# Side-chain replacements in a nanobody against a DUF2147 protein

The target was a DUF2147 domain-containing protein from Hyphomicrobiales: MRVASATLVAVGILSSGGAWASPEKMTGTWSRGDGLAAVRINKCGAAICAVNTWVKDPSNGEKVGDRLVMNVSPKEDGKLSGTAFDPQRNLTYRIDISVADQSMKTRGCVLGGLLCKSVGWTKQ

The starting binder was a 116-residue nanobody: QLQLVESGGGLVQAGGSMRLSCAASGSISGKIMGWHRQAPGKQRELVAAIHNGRAGYDDSVKGRFTISRDNTKNTVYLQMNSLKVEDTAVYYCARINAEGFGVDYWGQGTQVTVSS

This is the structural model for those sequences.
Amino acid sequence: MRVASATLVAVGILSSGGAWASPEKMTGTWSRGDGLAAVRINKCGAAICAVNTWVKDPSNGEKVGDRLVMNVSPKEDGKLSGTAFDPQRNLTYRIDISVADQSMKTRGCVLGGLLCKSVGWTKQ
Amino acid sequence: QLQLVESGGGLVQAGGSMRLSCAASGSISGKIMGWHRQAPGKQRELVAAIHNGRAGYDDSVKGRFTISRDNTKNTVYLQMNSLKVEDTAVYYCARINAEGFGVDYWGQGTQVTVSS
């Protein structure tokens, strides 16, 4: 009985000018907007991986070292879209990501889009 | 505090059908309601959910299972058709938290066993 609390989910970005989201802007260490976790995001082969570097309360099933594997590509609306795989739970989510220099918003969806969650991230 | 009570489980042959019911002790109108299942040796997994008449399904059951609700009876149903042995599990009714896919209230569960 676990809630997928390690989900990368977004807060809105403020874009100006012709700057478009690119996967390289995701690289770095990010604090989750709920204050309960931080992740390091790097390329991992052809994918992008987020790895928990800090978790406030590991008794809830989220642990340092938990990994999320993302396969995303740029879209015309300036967002990154694709899938996120959570190997700890053997679950695949549809994910949309808006990333700027210091902020990122992720939106993950399951059950064909019936249930979605958005999470904000701030770069450390 | 909301109580959820499942019924309708049992033994069924592969290829058969079964309907689960979940009676709620209070109003479920406007709430996200769903069914999870837990097979032997596996973690509990979300199978289907319904919100305001829109239903969603895990890929493993899409096209075979149908979730529905009757708000006047405070009851949620899961119609399971074309059952497979791998559908064997304890099925739990749940009220799902809209914010984080967590569960606010669980039922006690009802066993479904699909025999070949």

The site lay on strands and loops, where the target's hydrophobic Val110, Leu111, Leu114 and Leu115 were accompanied by basic Arg89 and Lys117. Initially, binder Ile32 in CDR1 rested on target Leu115, framework Leu46 on target Leu111, and CDR3 Phe101 on target Leu115, Cys116 and Lys117.

All structures and effects on binding described here came from computation rather than experiment. Each design was compared with its parent, the best design up to that point. Numbering is sequential along each chain, without an antibody scheme, and residues are the binder's unless assigned to the target.

## Alanine 55 to glycine and glycine 102 to glutamate

Ala55 in CDR2 grazed target Leu114, while Gly102 in CDR3 had no steady contact. The computed verdict on replacing both was a loss. No reliable pose emerged, so contacts could not implicate either replacement.

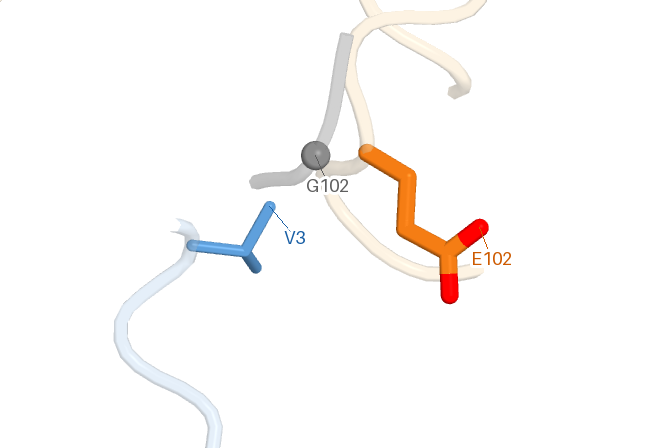
Glycine 102 to glutamate, overlaid on the parent's pose near target Val3, with the old residue gray, the new orange and the target blue. Throughout, dashed lines are the polar contacts of just the one model drawn; the text counts only contacts that most of the models share.

## Arginine 54 to proline and alanine 98 to isoleucine

Arg54 in CDR2 brushed target Leu114, and Ala98 in CDR3 had no consistent partner. Replacing both was predicted to give a poorer binder. Its placement was uncertain; proline may have constrained CDR2, although its effect was not isolated.

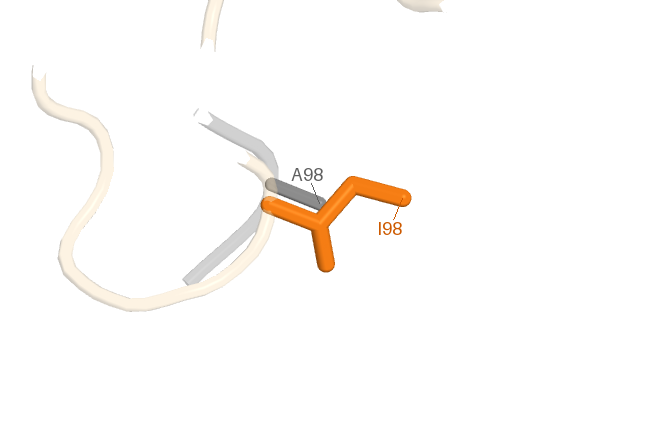
Alanine 98 to isoleucine, overlaid on the parent's pose.

## Glycine 56 to serine

Gly56 in CDR2 lightly touched target Leu111 and Leu114. In silico, serine there was expected to lower affinity. The pose became unreliable, suggesting that this position needed glycine's small size or backbone freedom.

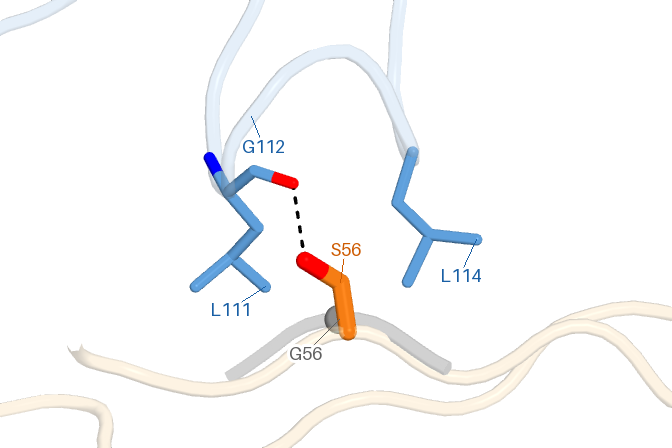
Glycine 56 to serine beside target Leu111, Gly112 and Leu114.

## Glutamate 99 to arginine

Glu99 in CDR3 just reached target Lys117. When arginine was modeled instead, the complex was destabilized. No dependable pose remained, perhaps because the replacement put a positive charge near the lysine.

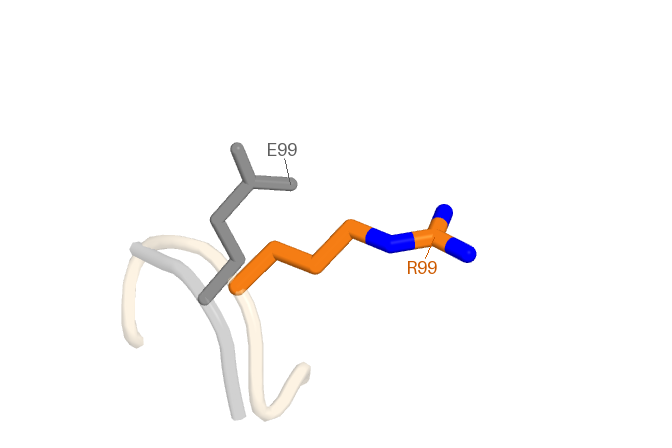
Glutamate 99 to arginine, overlaid on the parent's pose.

## Glycine 102 to aspartate and aspartate 104 to leucine

Neither CDR3 residue had a steady target contact. Following their replacement, the target was predicted to be bound better than by the parent, and both were carried forward. Asp102 formed a salt bridge with target Arg89, while Leu104 remained unengaged. The bridge was a plausible cause, but neither replacement was tested alone, and the earlier design containing Glu102 showed that an acid here guaranteed nothing.

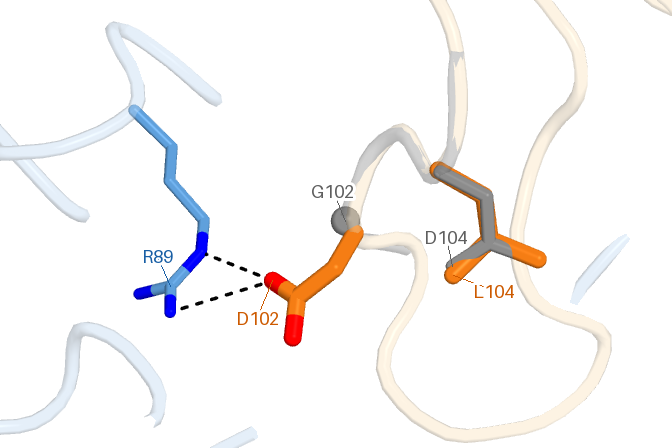
Glycine 102 to aspartate and aspartate 104 to leucine, with target Arg89.

## Glycine 56 to serine and aspartate 58 to glutamate

Both CDR2 residues skimmed target Leu111, and Gly56 also brushed target Leu114. Predicted binding by the variant trailed far behind the parent's. It could not be placed confidently, echoing serine alone, though Glu58 may have contributed.

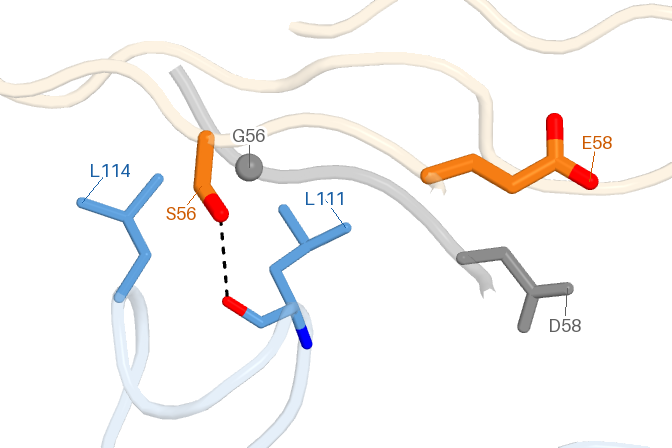
Glycine 56 to serine and aspartate 58 to glutamate, with target Leu111 and Leu114.

## Arginine 54 to glutamine and tyrosine 57 to alanine

In this parent, Arg54 lay against target Leu114, while Tyr57 grazed target Leu111. The pair of replacements was computed to be a large loss. No clear pose emerged; shortening both side chains may have removed support for the leucines.

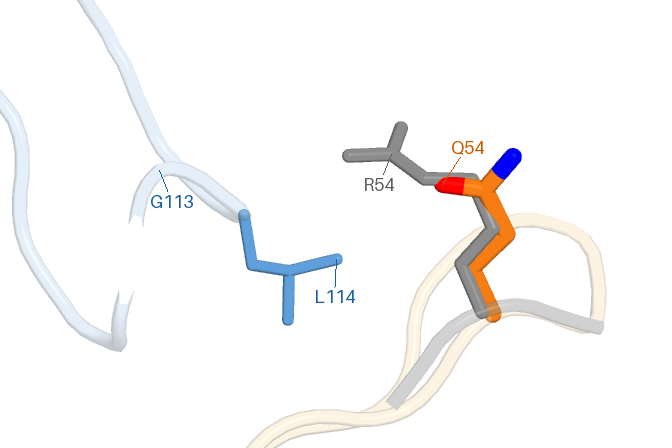
Arginine 54 to glutamine, overlaid on the parent's pose beside target Gly113 and Leu114.

## Glycine 100 to histidine

Gly100 in CDR3 made marginal contact with target Lys117. Histidine was predicted to leave the nanobody a far poorer binder. The pose was uncertain, possibly because a bulky residue disturbed the loop presenting Phe101.

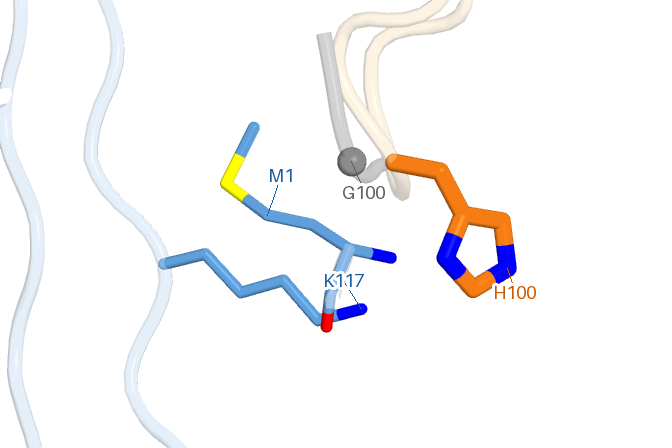
Glycine 100 to histidine, overlaid on the parent's pose near target Met1 and Lys117.

## Isoleucine 96 to leucine

Ile96 in CDR3 rested against target Leu115. In silico, leucine was expected to raise affinity, and this design became the parent. Leu96 touched target Leu115 only lightly, but Phe101 gained a backbone hydrogen bond to target Arg89. Moving the side chain's branch point may have let the loop settle differently.

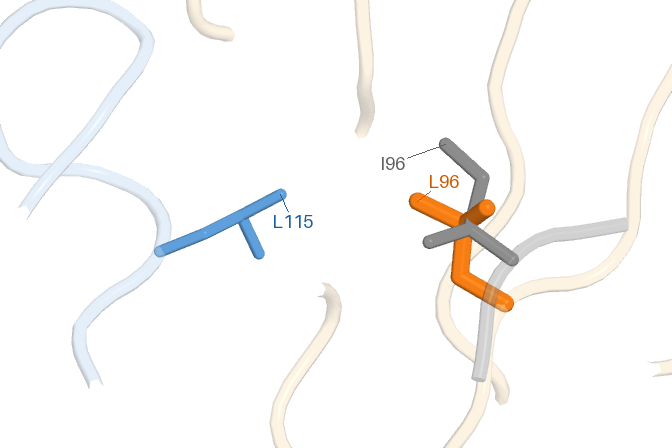
Isoleucine 96 to leucine beside target Leu115.

## Alanine 55 to glycine and glutamate 99 to aspartate

Ala55 brushed target Leu114, while Glu99 now lay against target Lys117 in a salt bridge. When both replacements were modeled, the complex was stabilized, and both were kept. The same contacts persisted, leaving the gain unexplained. Gly55 had also appeared in the first, unfavorable design, so it was evidently tolerable in some contexts.

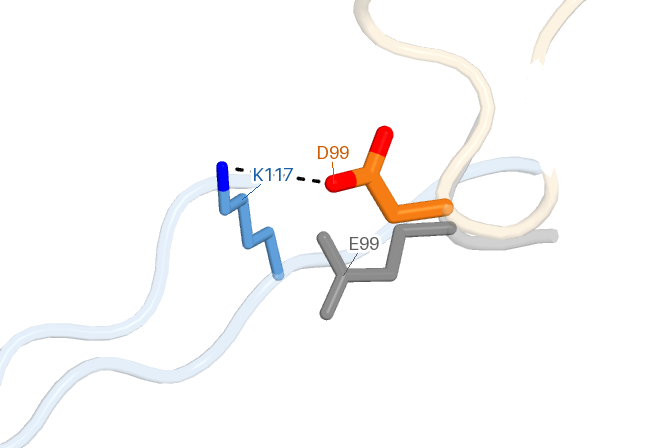
Glutamate 99 to aspartate beside target Lys117.

## Lysine 31 to arginine

Lys31 in CDR1 had no lasting target contact. With arginine there, the target was predicted to be bound about as well as by the parent, which was retained. Arg31 likewise found no partner, fitting a position outside the interface, although Phe101 lost its packing against target Leu91.

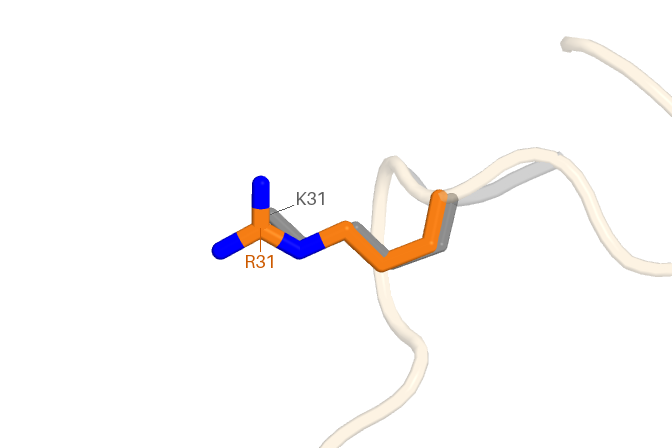
Lysine 31 to arginine in close-up.

## Alanine 49 to valine

Ala49 in CDR2 lightly touched target Leu111, Leu114 and Leu115. Computed binding by the valine variant fell far short of the parent's. No convincing pose remained, suggesting too little room for a branched side chain among these leucines.

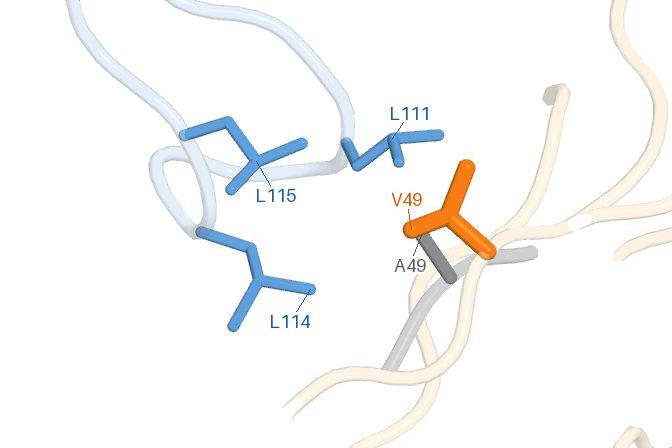
Alanine 49 to valine beside target Leu111, Leu114 and Leu115.

## Histidine 51 to lysine

His51 in CDR2 only grazed target Leu114. The computed verdict on lysine was a gain, and it was carried forward. Lys51 packed against that leucine, although Phe101 lost its packing against target Leu91. Lysine's flexible hydrocarbon stem probably reached the hydrophobic surface more easily than the ring had.

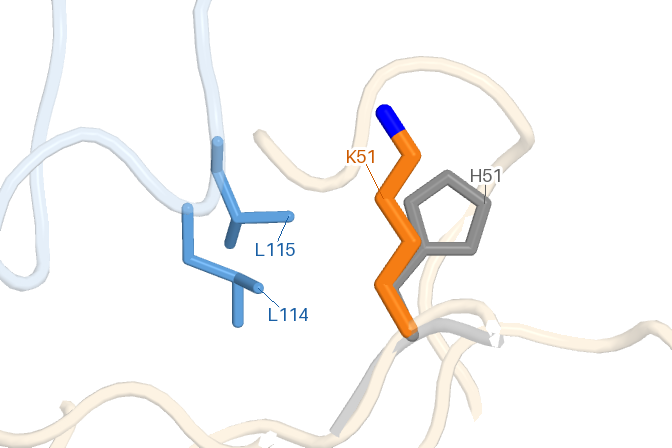
Histidine 51 to lysine beside target Leu114 and Leu115.

## Glycine 56 to asparagine and aspartate 102 to isoleucine

Gly56 skimmed target Leu111 and Leu114, and Asp102 paired with target Arg89. Replacing both was predicted to produce a much poorer binder. The pose was unresolved; crowding at position 56, removal of the bridging charge, or both could have been responsible.

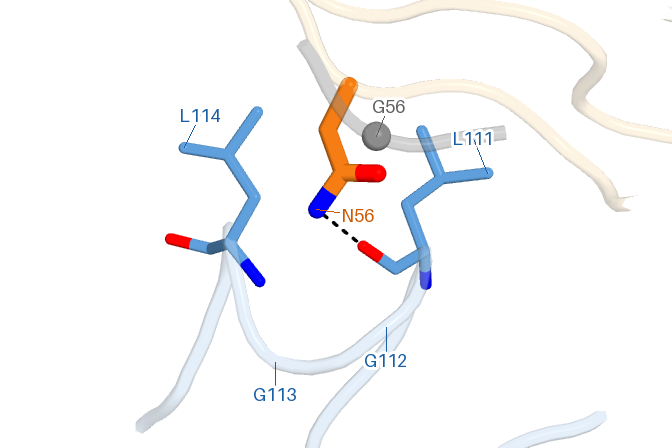
Glycine 56 to asparagine beside target Leu111, Gly112, Gly113 and Leu114.

## Tyrosine 57 to isoleucine

Tyr57 brushed target Leu111 and Gly112. In silico, isoleucine was expected to leave affinity about unchanged, so the parent stood. Ile57 still grazed target Leu111, and Phe101 regained packing against target Leu91. The aromatic ring at position 57 therefore seemed dispensable.

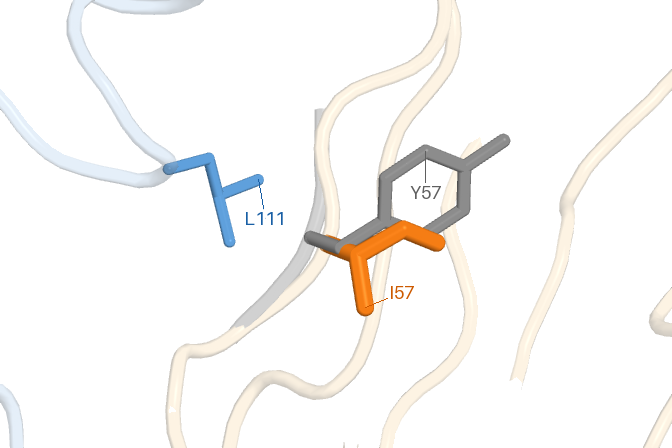
Tyrosine 57 to isoleucine beside target Leu111.

## Glycine 56 to isoleucine and aspartate 99 to phenylalanine

Gly56 bordered target Leu111 and Leu114, while Asp99 lay against target Lys117 in a salt bridge. With both replacements, the modeled complex was greatly destabilized. No trustworthy pose emerged. Phenylalanine could not preserve the bridge, but bulk at position 56 was an equally plausible cause.

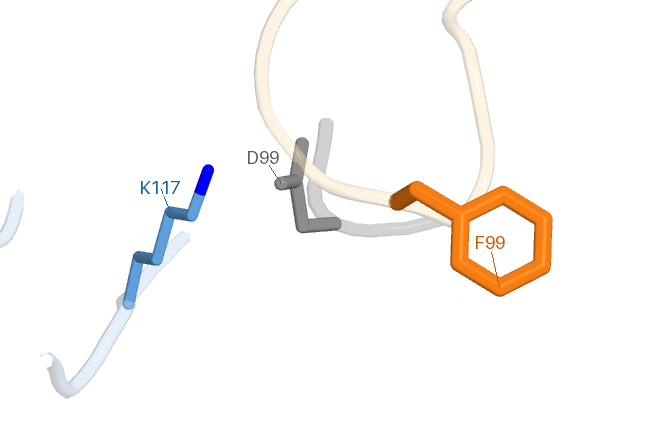
Aspartate 99 to phenylalanine, overlaid on the parent's pose beside target Lys117.

## Lysine 51 to phenylalanine

Lys51 rested on target Leu114. Following its replacement, the target was predicted to be bound worse than by the parent. Phe51 held no steady contact, suggesting that reach and flexibility mattered more here than hydrophobicity alone.

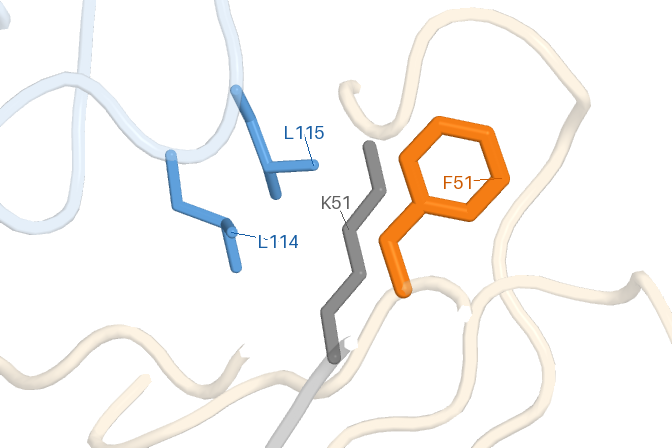
Lysine 51 to phenylalanine, with target Leu114 and Leu115.

## Glycine 56 to isoleucine

Gly56, in light contact with target Leu111 and Leu114, was here replaced alone. Predicted binding lagged far behind the parent's. The binder had no well-defined placement, consistent with the restricted space or backbone geometry inferred from serine.

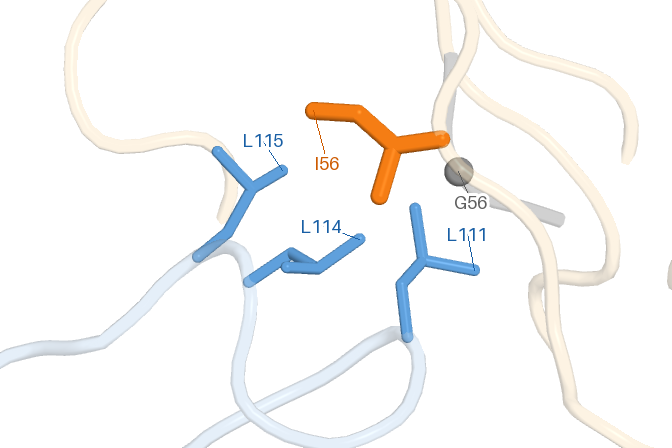
Glycine 56 to isoleucine beside target Leu111, Leu114 and Leu115.

## The resulting design and the target's preferences

The best design, predicted to bind far better than the start, arose from histidine 51 to lysine and also carried Gly55, Leu96, Asp99, Asp102 and Leu104. Its interface was modeled with confidence.

Its sequence was: QLQLVESGGGLVQAGGSMRLSCAASGSISGKIMGWHRQAPGKQRELVAAIKNGRGGYDDSVKGRFTISRDNTKNTVYLQMNSLKVEDTAVYYCARLNADGFDVLYWGQGTQVTVSS

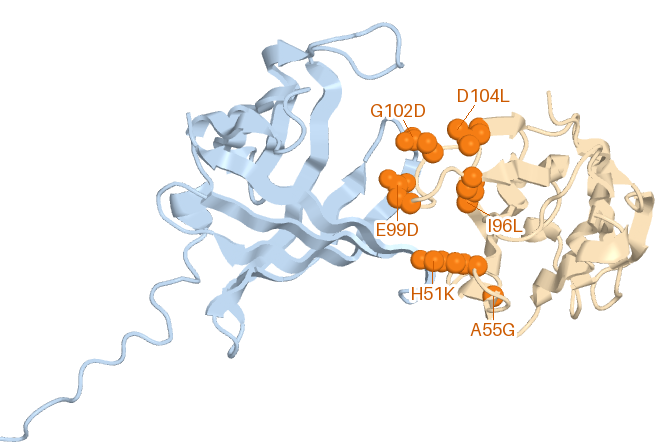
The whole final complex, with the target pale blue, the binder pale orange and side chains differing from the start as orange spheres.

The predictions favored a hydrophobic center flanked by acidic residues. Phe101, never replaced, packed against target Tyr93, Val110, Leu115, Cys116 and Lys117 and made a backbone hydrogen bond to target Arg89. Aspartates at 99 and 102 paired with target Lys117 and Arg89, respectively, and leucine was preferred to isoleucine at 96. Ile32 covered target Leu115, Leu46 met target Leu91 and Leu111, and the long, flexible Lys51 and Arg54 lay against target Leu114. The framework also engaged target Asn90, through packing by Gln43 and a backbone hydrogen bond involving Arg44.

The predictions also favored keeping Ala49, Gly56 and Gly100 small, while tolerating arginine at 31 and isoleucine at 57. They argued against a rigid ring at 51, a positive charge at 99 and, on evidence from paired replacements only, exchanging either bridging aspartate for a hydrophobic residue.